# Mutating a minibinder against a protein-L-isoaspartate O-methyltransferase

The starting design was a 92-residue minibinder whose second strand paired with an exposed strand of its target, a protein-L-isoaspartate O-methyltransferase from Pseudomonadota. All structures were predicted, and every outcome rests on computed interface scores rather than measurement.

Target: MASARSRARLIDRLRGLGIENDTVLAAMEKVPRHQFVDEAMTSRAYDDTALPIGYGQTISQPYIVAQMTQLLIADGLPDNVLEIGTGSGYQGAVLAEILPSIYTVERIEPLYERARRRFAELGYRNVRARLARDGVLGLPDYGPFEAILVTAGAEKLPTSLYEQLADGGRMIVPVGPTGDQRLIVVRRDGGYFEQEVLDAVSFVPLIEQRSDEPSH

Starting design: RPRVDTDDPELQAFVEREQRELQRELLRRLRERGYDVDARLTFSLVDVNGRGRIRPRVRFAGGRAVAQLDLDIVDALRRTANRRLDAFMARR

Modelled complex:
């Protein structure tokens, strides 16, 4: 199939860019990324770039998805995981290929409903999508979580999520002003937290195509 | 590109010296901003696509405000440490 071949080429490219975790690469090869983008974007689905999904949101660049997933599972496979920002559902689906139980929360109702349908249609029964409640970050009623993945950049560290992190757990979060963000790994050890600042995330253009179609 | 040997004793000694120097600078800058916090800076040396990079870790008890200020200060110290690492590697 043309989509399977394009996906295999993407996996080879990610390996060449330094993604070394075979569990992550195998999961991403199984997930049909083209089914998480709008039909108009299908031809770009396996480009290593972010793509618009409406409502001012994007499906993350495959390299970023791979990098964040590697960080999340670096010290073992967490059992109770929270994703902040369901978006297209793609990151959640990649996690679902690796991990036994994924909670994912979305603030934008149309995105939440679309992602929930995609999880059901594609058979990701281990993904539990929730619509965010007003004034509530994360899913405190379902915590604590062994891992938390924040998939939208934050200007400040989301410290209200620290309380939802299990002892020994970790959180991966992009922090900083738009266009100048770094991945932060937060680890909990009892009453202490450790923050590790990683290198700046590589930038790849959001969209490089010229099109007569209106942007959303 | 060949990977950097992150276990090289000369590189590790360099990183440990920078860590000690910049730990004092971290606490000084936090105090200047009015925080009385016991924060501990540790550096790791990693290979990123054949380039040695220093990643700071900061351990602290529970403070949310410190975490925000710590990030601004820690990022400045990270940039300083990596500029010095680049210069050190270039002279080897």

Binder residues P56, V58 and F60 formed backbone hydrogen bonds with target residues V197, Q195 and F193, while the binder's second helix lay against the neighbouring surface. Below, mutated positions belong to the binder, and residues numbered above 92 to the target.

## 1. Positions 57, 59 and 78

The first step changed R to K at position 57, R to Y at 59 and R to M at 78. R57 had formed a salt bridge with E196 and R59 with D189, while R78 lay near the like-charged R182.

The variant scored below the starting design. K57 paired with E194, Y59 hydrogen-bonded to E194, and M78 touched V197. Losing the D189 salt bridge may have outweighed these gains.

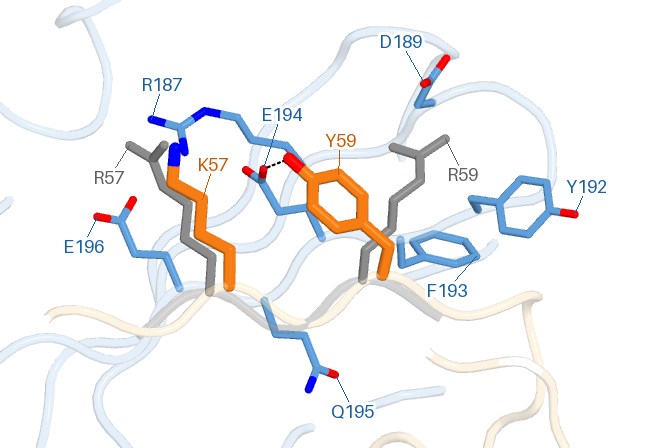
R to K at 57 and R to Y at 59 near target D189, E194 and E196, with old side chains gray, new ones orange and target residues blue. Here and below, any dashes link polar atoms that lie close in one sampled model; a bond that most other predictions lack is treated as absent in the text.

## 2. Positions 56 and 59

P to L at position 56 was combined with R to V at 59. P56 had rested on V197, and R59 on Y192 beside its partner D189.

By the score, the pair was inferior. No reliable pose emerged, so contacts could not explain the result, although valine cannot supply arginine's charge.

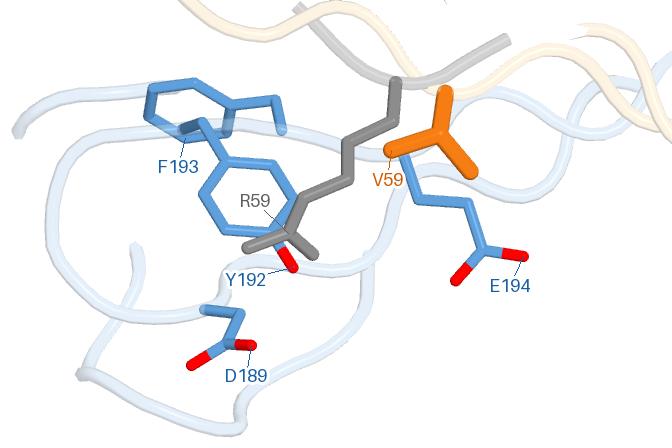
R to V at 59, with target D189 and Y192.

## 3. Positions 59 and 64

R to F at position 59 and R to K at 64 replaced the partner of D189 and a helix residue touching T159.

This variant scored below the starting design, and its placement was uncertain. The missing charge at 59 was again a possible cause.

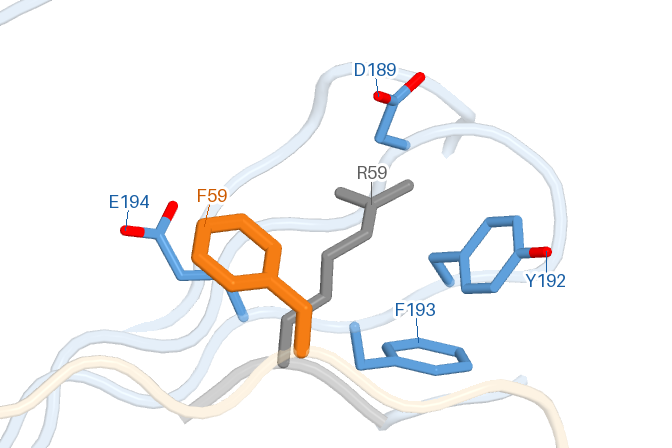
R to F at 59, with target D189 and Y192.

## 4. Positions 55 and 78

The mutations were R to Y at both positions 55 and 78. R55 had touched L198 and paired with D199; R78 had sat near R182.

The score was about level, and the starting design remained the working design. Y55 lay on E196 and L198, while Y78 contacted R182 and V197 and hydrogen-bonded to D199. New packing may have offset the lost salt bridge.

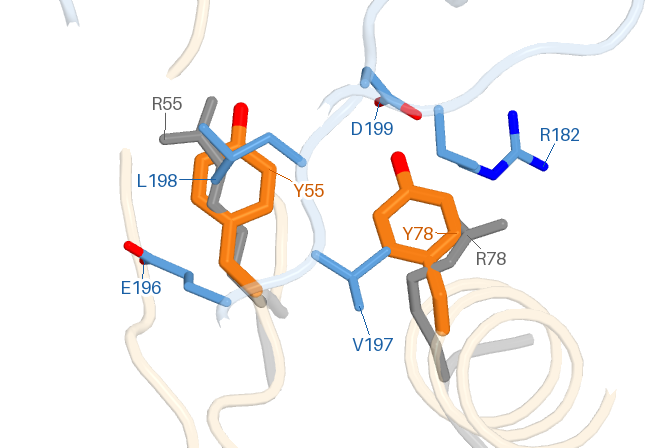
R to Y at 55 and 78, with target R182 and E196 to D199.

## 5. Positions 3, 59 and 60

This step made R to Y at position 3, R to N at 59 and F to W at 60. R3 had paired with the target's E20 and R59 with D189, and F60 had packed against F193 and Q195.

The variant scored far below the working design, with no dependable pose. Two charged partners were gone and tryptophan may have crowded the paired strands, but these effects could not be separated.

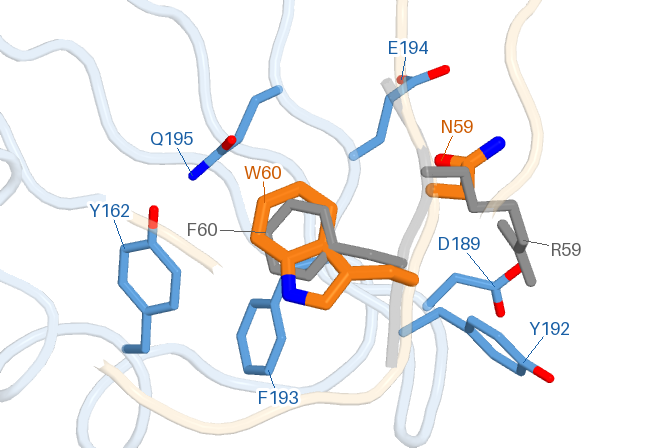
F to W at 60 and R to N at 59, with target D189, F193 and Q195.

## 6. Positions 57, 61 and 71

R to K at position 57 came with A to P at 61 and L to V at 71. R57 had bridged to E196 near the positive R187, A61 had touched Y192, and L71 had contacted V175 and I184.

The combination was superior by the score and became the working design. K57 lay on E194 and E196 without the salt bridge or the approach to R187. P61 and V71 kept their predecessors' contacts, and binder V74 reached V197. Proline may have stiffened the strand's end, or valine let the helix settle; neither was tested alone.

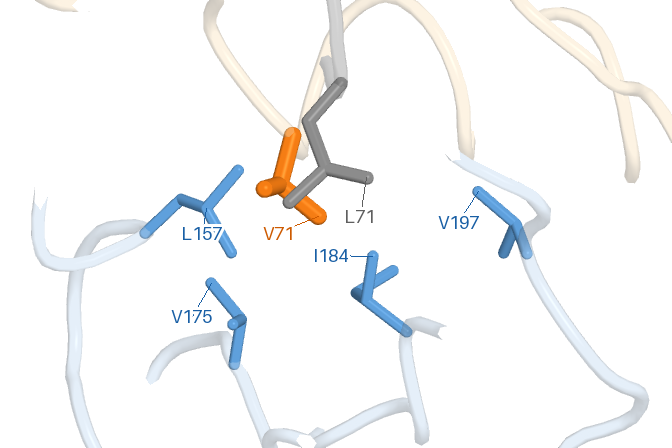
L to V at 71, with target L157, V175, I184 and V197.

## 7. Positions 61 and 62

P to D at position 61 and G to L at 62 altered the end of the strand, where P61 touched Y192 and G62 made a backbone hydrogen bond with G191.

The score fell far below that of the working design, and no pose was trustworthy. The turn may need backbone angles that glycine adopts easily, although the aspartate could also have contributed.

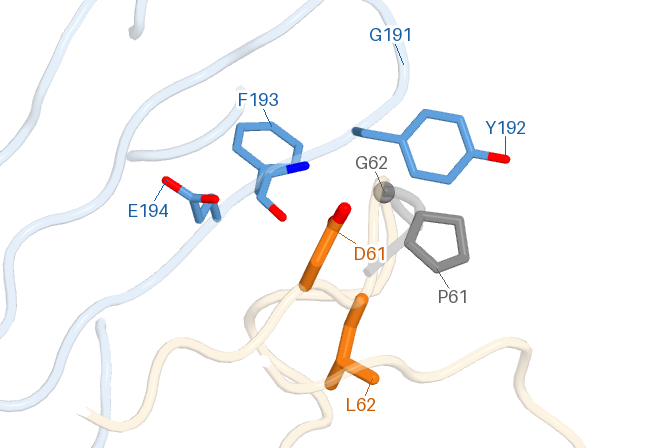
G to L at 62 and P to D at 61, laid onto the earlier design's pose beside target G191 and Y192.

## 8. Positions 55 and 70

This step introduced R to N at position 55, which touched L198, and D to A at 70, which had no consistent target contact.

The variant scored above the working design and replaced it. N55 kept L198 and hydrogen-bonded to the backbone of D199, while A70 grazed Q195. The helix gained contacts with T159, S160 and Y162 but lost some around V175 and V197. The added hydrogen bond plausibly reinforced the strand pairing, though removing the aspartate may also have helped.

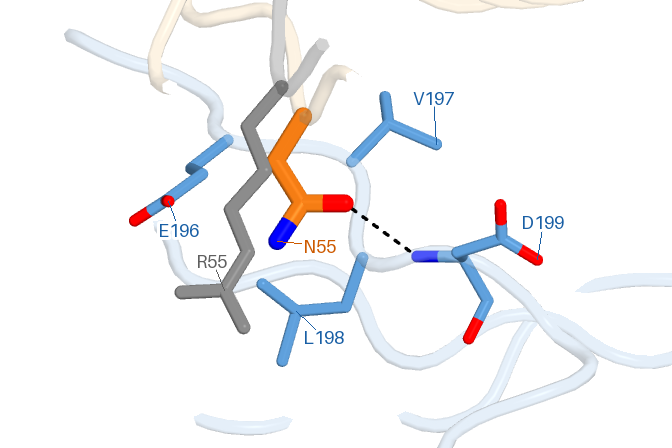
R to N at 55, with target L198 and D199.

## 9. Positions 53 and 55

R to K at position 53 accompanied N to H at 55. R53 had formed a salt bridge with D199, and N55 had touched L198 and bonded to the D199 backbone.

The two designs scored about alike, so neither mutation was kept. K53 touched D199 without the salt bridge, and H55 reproduced asparagine's contacts, suggesting that either polar side chain could serve.

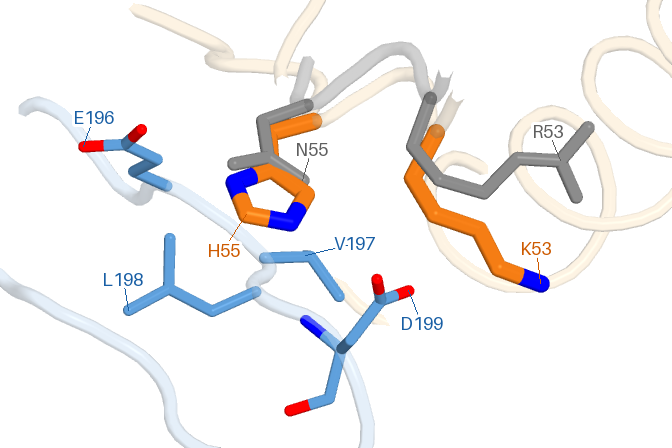
N to H at 55 and R to K at 53, with target L198 and D199.

## 10. Positions 55 and 67

The mutations were N to Y at position 55, the partner of the D199 backbone, and A to S at 67, which touched Y162 and bonded to Q195 through its backbone.

By the score, the result was far inferior. Y55 spread over E196, L198 and D199, S67 stayed on Y162, and both hydrogen bonds disappeared, as did packing on V197 and I184. Because tyrosine had been tolerated in step 4, the cost may have come from losing asparagine's bond or from the serine.

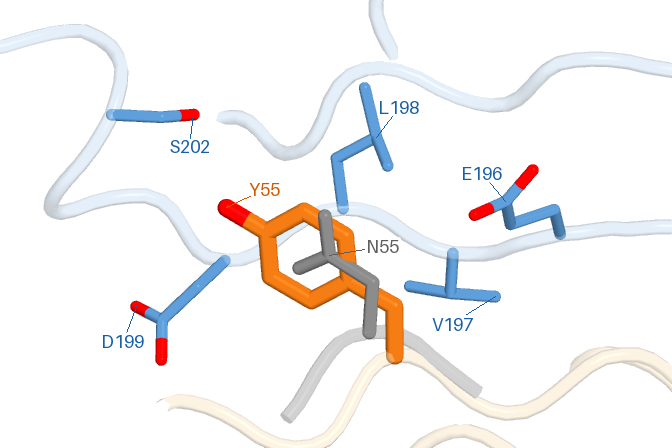
N to Y at 55, with target E196, L198 and D199.

## 11. Positions 57, 61 and 64

This step made K to R at position 57, P to S at 61 and R to P at 64. The old residues had touched E194 and E196, Y192, and T159 and S160, respectively.

The score was essentially unchanged, and the working design stood. R57 bridged to E194, S61 kept Y192, and P64 contacted Y162, E163 and F193. Binder D38 bonded to Y192 while G62 lost its bond to G191, so gains and losses apparently balanced.

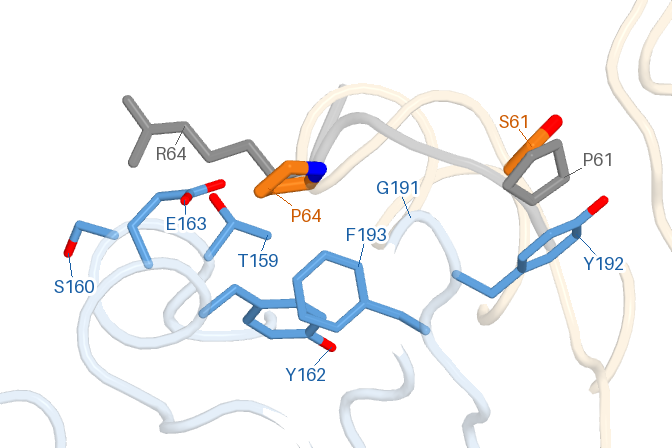
R to P at 64 and P to S at 61, with target T159, Y162, E163 and Y192.

## 12. Positions 60, 70 and 79

F to D at position 60 was joined by A to Q at 70 and R to E at 79. F60 had packed on F193 and Q195, A70 had grazed Q195, and R79 had been near R182.

The variant scored far below the working design. D60 kept only the backbone bond to F193, neither Q70 nor E79 held a steady contact, and binder P56 lost its hold on V197. A charge beside the F193 ring may have unsettled the strand pairing.

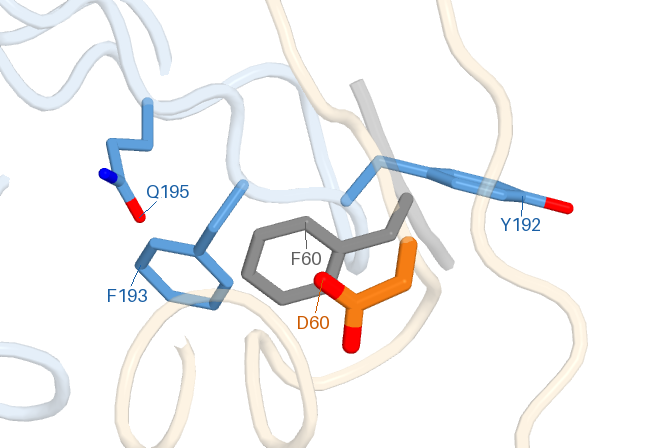
F to D at 60, with target F193 and Q195.

## 13. Positions 64, 75 and 78

The mutations were R to K at position 64, D to N at 75 and R to Q at 78. R64 had touched T159 and S160, D75 had paired with R182, and R78 had packed on R182 and V197 while bridging to D199.

This set was inferior by the score. K64 gained a salt bridge with E163 and Q78 a hydrogen bond to R182, but N75 only brushed R182 and V197. These probably did not make up for the lost salt bridges with R182 and D199.

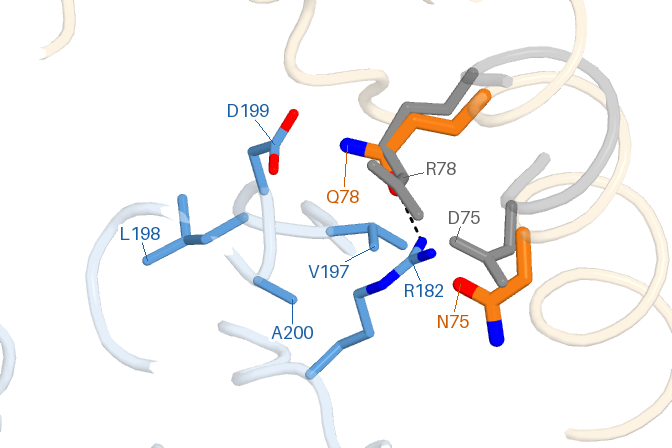
R to Q at 78 and D to N at 75, with target R182, V197 and D199.

## 14. Positions 59 and 70

R to F at position 59 was paired with A to L at 70. R59 had engaged D189 and Y192, and A70 had lightly touched Q195.

The pair scored below the working design. F59 kept Y192 but lost D189, and L70 added no contact. As with the earlier replacements at 59, the missing charge was a likely cause.

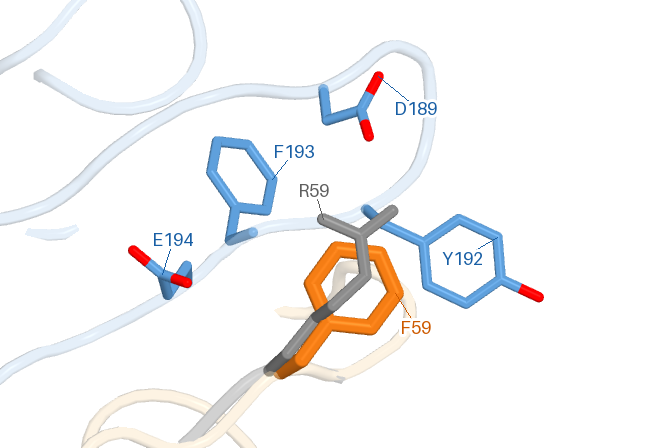
R to F at 59, with target D189 and Y192.

## 15. Positions 57 and 68

This step made K to R at position 57, which lay on E194 and E196, and Q to R at 68, which touched K156 and bonded to the L157 backbone.

The variant scored on a par with the working design and was not kept. R57 bridged to E196 but approached R187, so attraction and repulsion may have cancelled. R68 retained the L157 bond and exchanged K156 for T159.

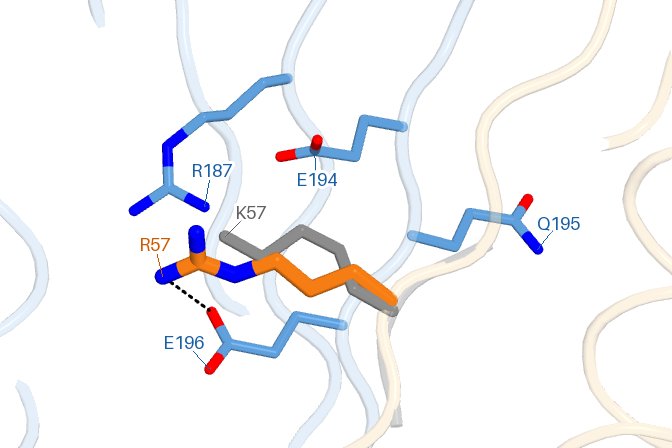
K to R at 57, with target R187, E194 and E196.

## 16. Positions 44 and 60

S to N at position 44 came with F to V at 60. S44, on the first strand, had no steady target contact; F60 had packed on F193 and Q195.

Superior by the score, this variant became the working design. N44 hydrogen-bonded to E196, and V60 kept the backbone bond to F193 without the ring's packing. Binder D38 bonded to Y192, and R59 added a salt bridge with E194. The strand-favoring valine may have eased these contacts, but its effect was not separated from asparagine's.

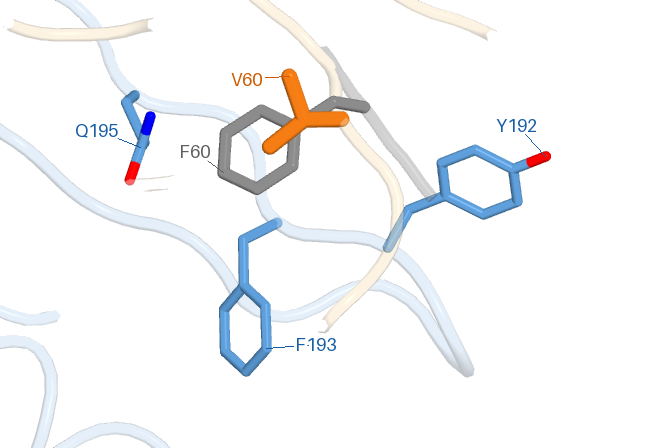
F to V at 60, with target F193 and Q195.

## What the predictions favor

The best design combined the mutations of steps 6, 8 and 16. It scored far above the start and had a confidently predicted interface.

Final design: RPRVDTDDPELQAFVEREQRELQRELLRRLRERGYDVDARLTFNLVDVNGRGRINPKVRVPGGRAVAQLAVDIVDALRRTANRRLDAFMARR

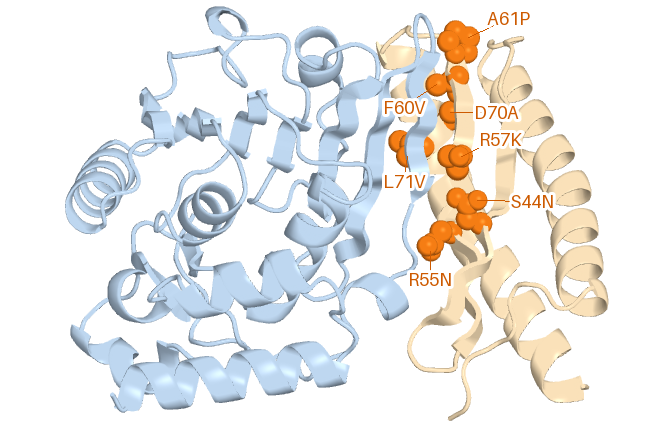
The final complex, with the target pale blue, the binder pale orange and side chains that differ from the start as orange spheres.

The predictions favored backbone pairing along the target's G191 to V197 edge, through binder P56, V58, V60 and G62. Position 59 appeared to need arginine, facing D189 and E194: every variant replacing it scored lower, though always alongside other mutations. Position 55 suited asparagine or histidine bonding to the D199 backbone, 57 accepted lysine or arginine, and 44 could reach E196 with asparagine.

On the helix, the favored arrangement had small residues at 67 and 70, a compact hydrophobic side chain at 71 against L157 and I184, and D75 and R78 pairing with R182 and D199. By these predictions, a binder should avoid an uncharged residue at 59, tryptophan or aspartate at 60, a bulky replacement for G62, and neutralizing 75 and 78 together.